# Mutations in a minibinder against a DUF2184 domain-containing protein

The target was a DUF2184 domain-containing protein, possibly represented by a single domain. Its binding site comprised a β-strand and nearby loops.

Target sequence: MSLLAYVKNGLTAVSKDIAETKYPEIVFPQFVYVDQQTAVGITEKLHYGADEHGSLDDGLITVGTSTLDQVEVGFTPTRSYIVPWAKSVTWTKPELEQGKLLGLALNTAKIMALNKNAQQTLQKVAFLGHAKDSRLTGLLNNKSVEVYAIKGAAQNTKVQAMDFDKAVAFFKEIFLKGMEKTKRIEAPNTFAIDSLDLAHLALVQRANTDTTALEFLTKHLSAAAGRQVAIKALPSNYGTRVTDGKTRAMVYVNSKEHVIFDVPMSPTVLDAQPKGLLAFESGLRMAFGGVTFMEPDSALYVDY

Starting 75-residue minibinder: MSKEKKKILIKLHFRGYPDRNVTLPADLTEEQLEEVRKLATEFMKKVVEEGIKKLSDEEFKKLFEEFKRKVEEVL

Folding the sequences together gives this model.
Amino acid sequence: MSLLAYVKNGLTAVSKDIAETKYPEIVFPQFVYVDQQTAVGITEKLHYGADEHGSLDDGLITVGTSTLDQVEVGFTPTRSYIVPWAKSVTWTKPELEQGKLLGLALNTAKIMALNKNAQQTLQKVAFLGHAKDSRLTGLLNNKSVEVYAIKGAAQNTKVQAMDFDKAVAFFKEIFLKGMEKTKRIEAPNTFAIDSLDLAHLALVQRANTDTTALEFLTKHLSAAAGRQVAIKALPSNYGTRVTDGKTRAMVYVNSKEHVIFDVPMSPTVLDAQPKGLLAFESGLRMAFGGVTFMEPDSALYVDY
Amino acid sequence: MSKEKKKILIKLHFRGYPDRNVTLPADLTEEQLEEVRKLATEFMKKVVEEGIKKLSDEEFKKLFEEFKRKVEEVL
């Protein structure tokens, strides 16, 4: 068996391992549909949207010729972009010869580290967008999503400082605003909030009961929505990294019809090839875009 | 590895219908891209302005295939 065959066999094995590996801290697939249907070679997507009632704007198209002229000129699609990502690793020929002689499997620790890095990259993009490419936005920083300021009793209050009644009022106001934005056609089904805020909701209790705000809200908002409403913890400090001095919560409809994350090529092991006289090279590549809201009125940010 | 030509995907989203896609070469002239945008706008207007009544899945598909055919004529 040649050194090239030895490396290729090891890379086939690691490709399977990568497909089966899950990392507990990587949670983005729970927050957004990961769209892998975009064909290889697509570098740009143009998104046009309308609701099922045939309205692009609130009655505007059917009124006056000047309105139609503005609509025709203003039908600019939302653009999204797909970018490549690749990183390489090398093995020296002496290193490979020793491993082959001893009957050892290819040392794939370097590729597994790249896979973790790739998943961490995808998670950051899914929530916060791409650090170096502002065209790729995430769930928490999309410019099409409205930012709503709380007006009721929980105004100007951090969730971690709320008692049971304020927490209920806060989330009820957000939920009702979310329903209003869809003209009551569709209720939100997901809240994404800071992890410490979620922990607080799980611990604050209704007076003289052991009912937590989290249990109460999950039950009653689900009943009001007529479907399961989930309150989920954002990873790390992502809820505080988008705003200056405030925390951002998000309420939305988590479905592939409303919001998607483009990953046309998941992390894929590269073919092995010689690198100069004394080494072989492989690596990992993927292709991804940002998060696109096809129905941005079904999502809402709240900065508090 | 073969080098693939860059492409643009047009995605049309209508609530209540499956998304519809058209793939274009990325090397279109600005004139060709603008014409495709006008065709997409006309298609969407037709669905919105004339089709206040709910279209059947077959009627919607026929309109979309005509849009696709017109786009191919621009290319």

The binder's first strand paired through backbone hydrogen bonds with target residues Gly41 to Ala50, while its first helix lay against target Tyr48 and Phe75. All structures were predicted, and all outcomes were computed from their interfaces rather than measured. Each candidate was made from, and compared with, the current lead, initially the starting design.

## p.Leu9Lys

Binder strand residue Leu9 rested against target Ile42 and Lys45. With lysine there, the candidate ranked lower, and no reliable binding arrangement was predicted. Replacing a hydrophobic contact with a positive charge beside target Lys45 was probably unfavorable.

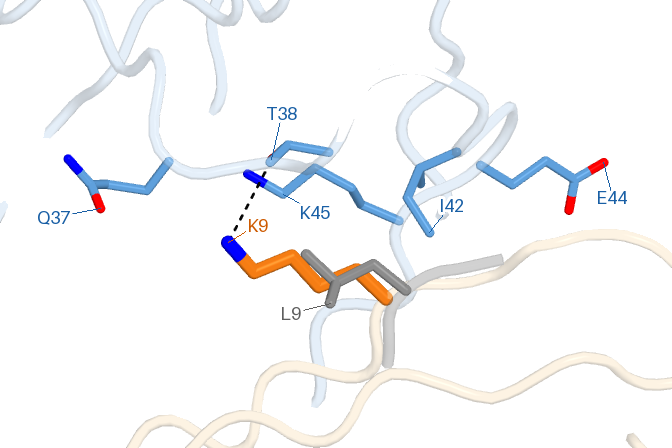
Binder p.Leu9Lys, with the old side chain gray, the new one orange, and target residues, including Ile42 and Lys45, blue. Only one of the repeated predictions is pictured each time, with dashes for its possible hydrogen bonds; the text follows the consensus of the predictions, so the two can differ.

## p.Arg37Tyr

Arg37, in the binder's first helix, touched target Pro77. Computed binding went down with tyrosine. The binder could not be placed with confidence, leaving no contacts to explain the drop, although a rigid ring may have fitted poorly.

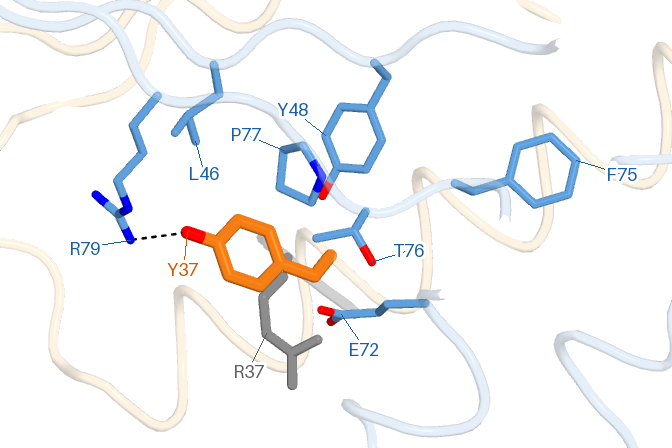
Binder p.Arg37Tyr near target Leu46, Pro77 and Arg79.

## p.Leu12Met

Binder strand residue Leu12 lay against target Tyr48. The methionine candidate ranked higher and became the current lead. Met12 kept that contact while the binder shifted, and binder His13 lost its hydrogen bond to target Glu295. A flexible, unbranched side chain may have accommodated the ring more easily.

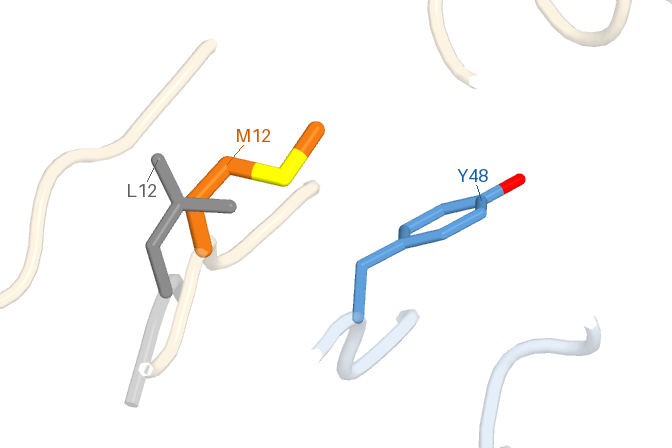
Binder p.Leu12Met beside target Tyr48.

## p.Arg15Leu/p.Ile52Phe

In the binder's loops, Arg15 formed salt bridges with target Glu52, Glu186 and Glu295, while Ile52 grazed target Ala50 and Asp57. The double mutant ranked lower and yielded no dependable model of the complex. Removing a positive charge from acidic surroundings was a plausible cause, but neither mutation was tested alone.

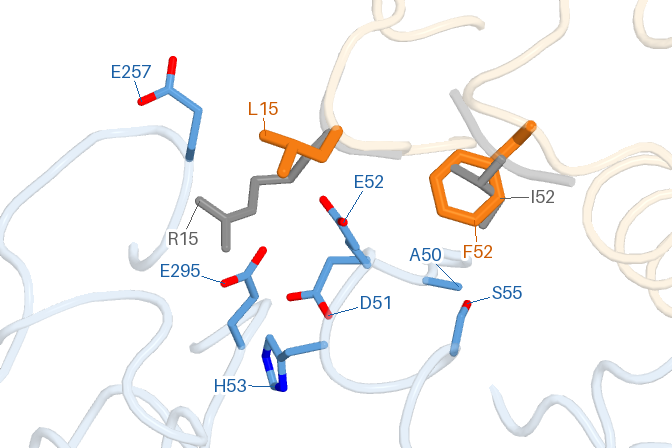
Binder p.Arg15Leu/p.Ile52Phe with target Ala50, Glu52 and Glu295.

## p.Phe14Leu

Phe14, at the end of the binder's first strand, contacted target Ala50. Leucine sent computed binding down. It still reached Ala50, but the binder moved, and salt bridges from its Lys11 to target Asp35 and its Arg15 to target Glu52 disappeared. The ring may have helped position this end of the strand.

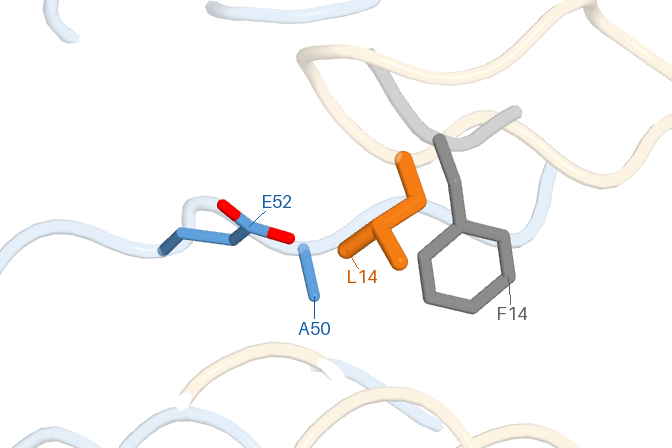
Binder p.Phe14Leu near target Ala50 and Glu52.

## p.Lys11His/p.Arg37Glu

Binder strand residue Lys11 paired with target Asp35 but sat near the like charge of target Lys45; helix residue Arg37 no longer had a consistent partner. Computed binding went up, and both mutations were carried forward.

In the repositioned binder, His11 hydrogen-bonded to target His47 and touched Met294, while Glu37 lay against target Leu46 and formed a salt bridge with Arg79. Better charge matching at either position could have accounted for the gain.

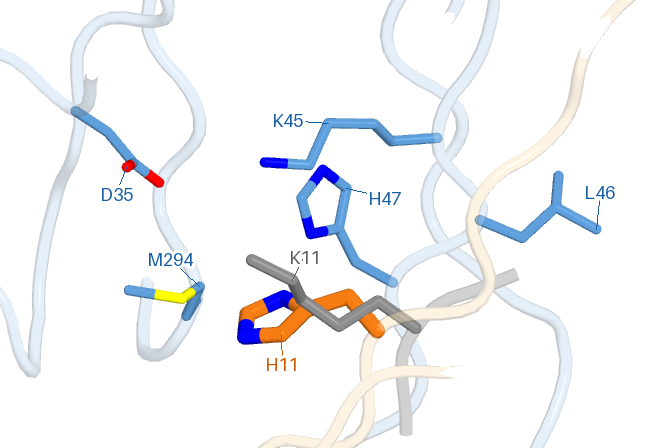
Binder p.Lys11His among target Asp35, Lys45, His47 and Met294.

## p.Lys6Asn

Early in the binder's strand, Lys6 formed a salt bridge with target Glu44. Asparagine left the rank essentially unchanged, and the current lead was retained. Asn6 touched target Thr43 instead, suggesting that the salt bridge was dispensable or its loss was offset.

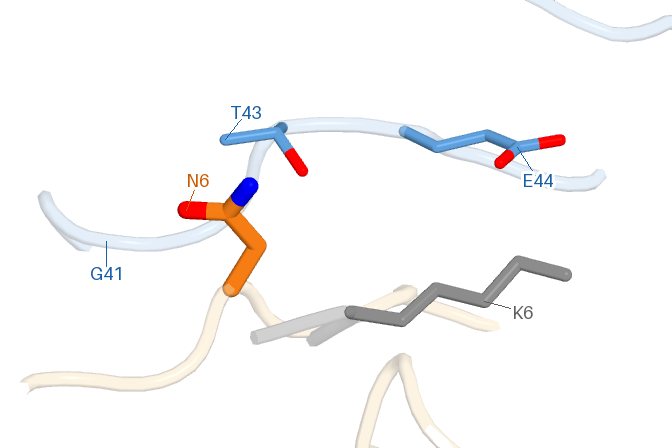
Binder p.Lys6Asn beside target Thr43 and Glu44.

## p.Phe14Met

Methionine replaced binder Phe14, which still rested on target Ala50. This candidate ranked far lower. Met14 made only marginal contact with Ala50, and binder Glu37 lost its packing against target Leu46. As with leucine, hydrophobicity apparently could not substitute for the ring's size and shape.

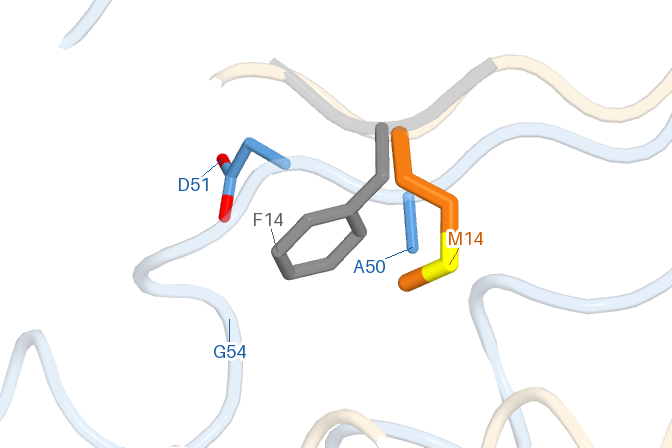
Binder p.Phe14Met with target Ala50, Asp51 and Gly54.

## p.Leu9Met/p.Glu37Asp

Binder Leu9 contacted target Ile42 and Lys45, and binder Glu37 engaged target Leu46 and Arg79. Together, the mutations brought computed binding down. Met9 added contact with target Thr38, whereas Asp37 exchanged both former partners for a hydrogen bond to target Tyr48. Aspartate may have been too short to reach Arg79, though its effect was not isolated.

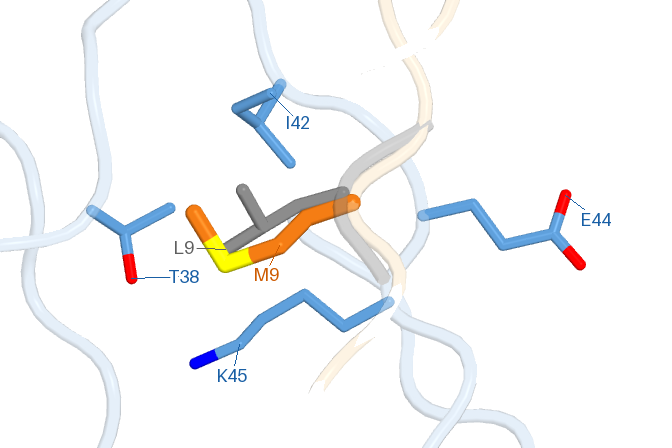
Binder p.Leu9Met near target Thr38, Ile42 and Lys45.

## p.Leu9Tyr

Binder Leu9, against target Ile42 and Lys45, was next changed to tyrosine. The candidate ranked higher and took over as the current lead. Tyr9 preserved those contacts, reached target Thr38 and hydrogen-bonded to the backbone of Ala39. Elsewhere, binder Arg15 traded its salt bridge with target Glu186 for one with Asp297. A ring with a polar tip probably suited a loop offering both packing surface and exposed backbone.

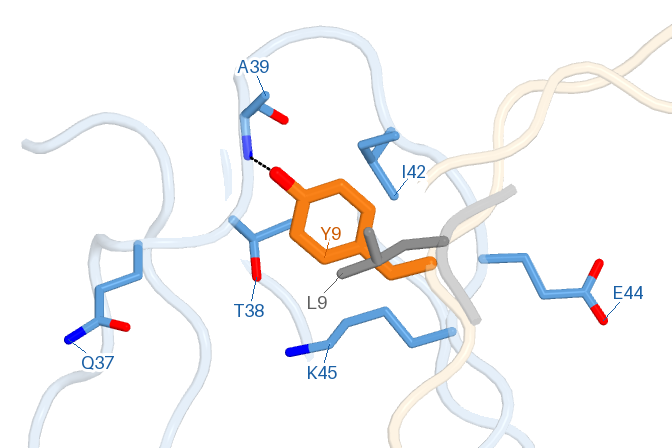
Binder p.Leu9Tyr near target Thr38, Ala39, Ile42 and Lys45.

## p.Tyr9Leu/p.Met12Phe

On the binder's strand, Tyr9 engaged the target loop around Ala39, while Met12 now only brushed target Tyr48. Computed binding went down sharply. Leu9 lost the contacts with target Thr38 and Ala39, and Phe12 pressed against Tyr48. Undoing the preceding gain probably contributed; the bulkier residue at position 12 may have added to the loss.

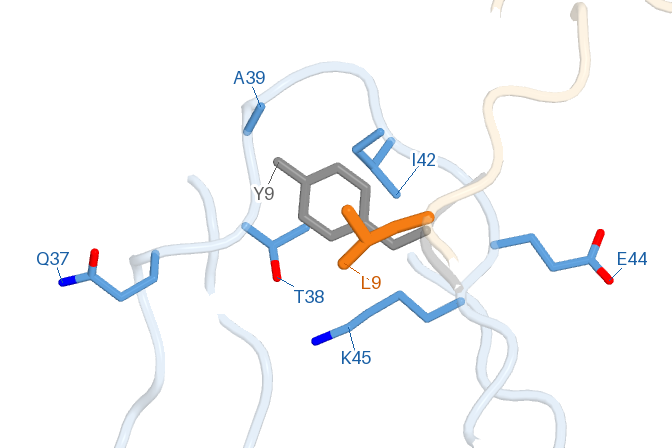
Binder p.Tyr9Leu with target Thr38, Ala39 and Ile42.

## p.Glu37Leu/p.Ile52Lys

Binder helix residue Glu37 contacted target Leu46 and Arg79, and binder loop residue Ile52 touched target Asp51. The resulting candidate ranked much lower. Leu37 lay against target Leu46 and Tyr48 without the salt bridge, and Lys52 found no stable partner. Either loss could have mattered, even though binder Glu30 now paired with target Arg79.

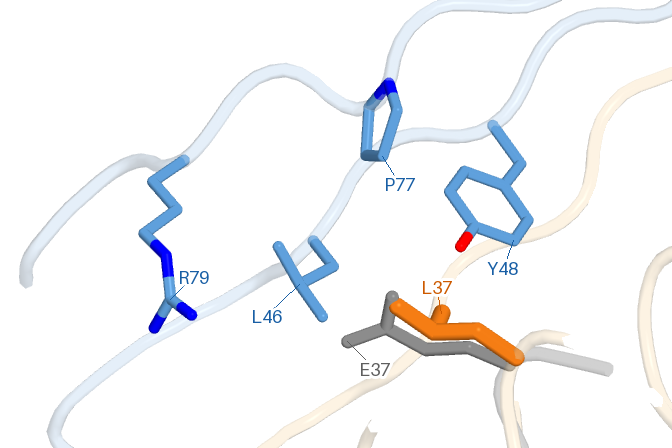
Binder p.Glu37Leu among target Leu46, Tyr48 and Arg79.

## p.His11Gln/p.Thr41Ser

Binder strand residue His11 rested against target His47, and binder helix residue Thr41 hydrogen-bonded to the backbone of target Phe75. Computed binding went up, making this candidate the current lead. Gln11 hydrogen-bonded to target Lys45 and His47, while Ser41 kept the bond to Phe75 and also packed against it. A neutral amide may have suited these polar neighbors, or the smaller serine may have let the helix settle; the contributions were not separated.

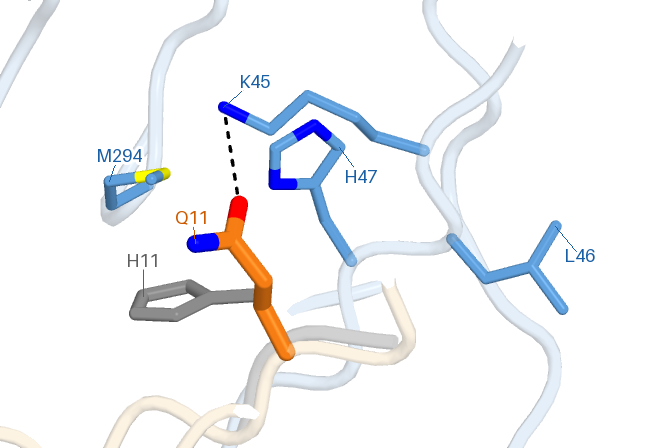
Binder p.His11Gln beside target Lys45 and His47.

## p.Lys53Arg

Binder loop residue Lys53 made only glancing contact with target Glu52. Computed binding held about level with arginine, which was not kept. Arg53 was similarly peripheral, which probably explained why exchanging one positive residue for another mattered little.

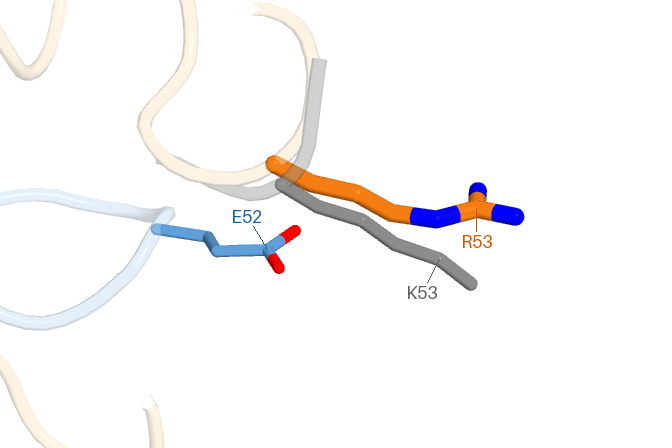
Binder p.Lys53Arg near target Glu52.

## p.Leu9Tyr/p.Lys11Gln/p.Leu12Met/p.Arg37Glu/p.Thr41Ser

The best design overall carried these five mutations. It ranked far higher than the starting design, and its interface was predicted with confidence.

Final sequence: MSKEKKKIYIQMHFRGYPDRNVTLPADLTEEQLEEVEKLASEFMKKVVEEGIKKLSDEEFKKLFEEFKRKVEEVL

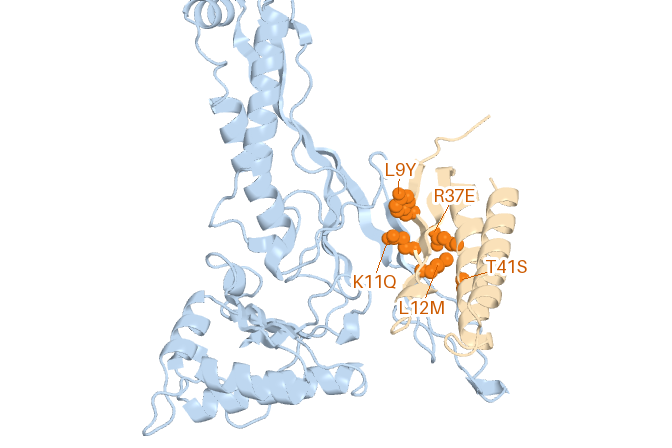
The whole final complex, with the target pale blue, the binder pale orange and side chains differing from the start as orange spheres.

The predictions favored a binder whose residues 7 to 15 paired with the backbone of target Thr43 to Ala50. Along this stretch, they preferred tyrosine at binder position 9 for the loop around target Ala39, a neutral hydrogen-bonding residue at 11 beside target Lys45 and His47, flexible methionine at 12 against target Tyr48, and phenylalanine at 14 over target Ala50. They also favored arginine at 15 among the target's acidic residues and, on the helix, glutamate at 37 facing target Arg79 and a small hydroxyl-bearing residue at 41 beside target Phe75. Support for the choices at 11, 15, 37 and 41 came from paired mutations and was less certain.

Binder positions 6 and 53 tolerated the substitutions tried. The predictions disfavored lysine at 9, leucine or methionine at 14, and tyrosine at 37, along with combinations that removed the charge of Arg15 or made Glu37 shorter or hydrophobic.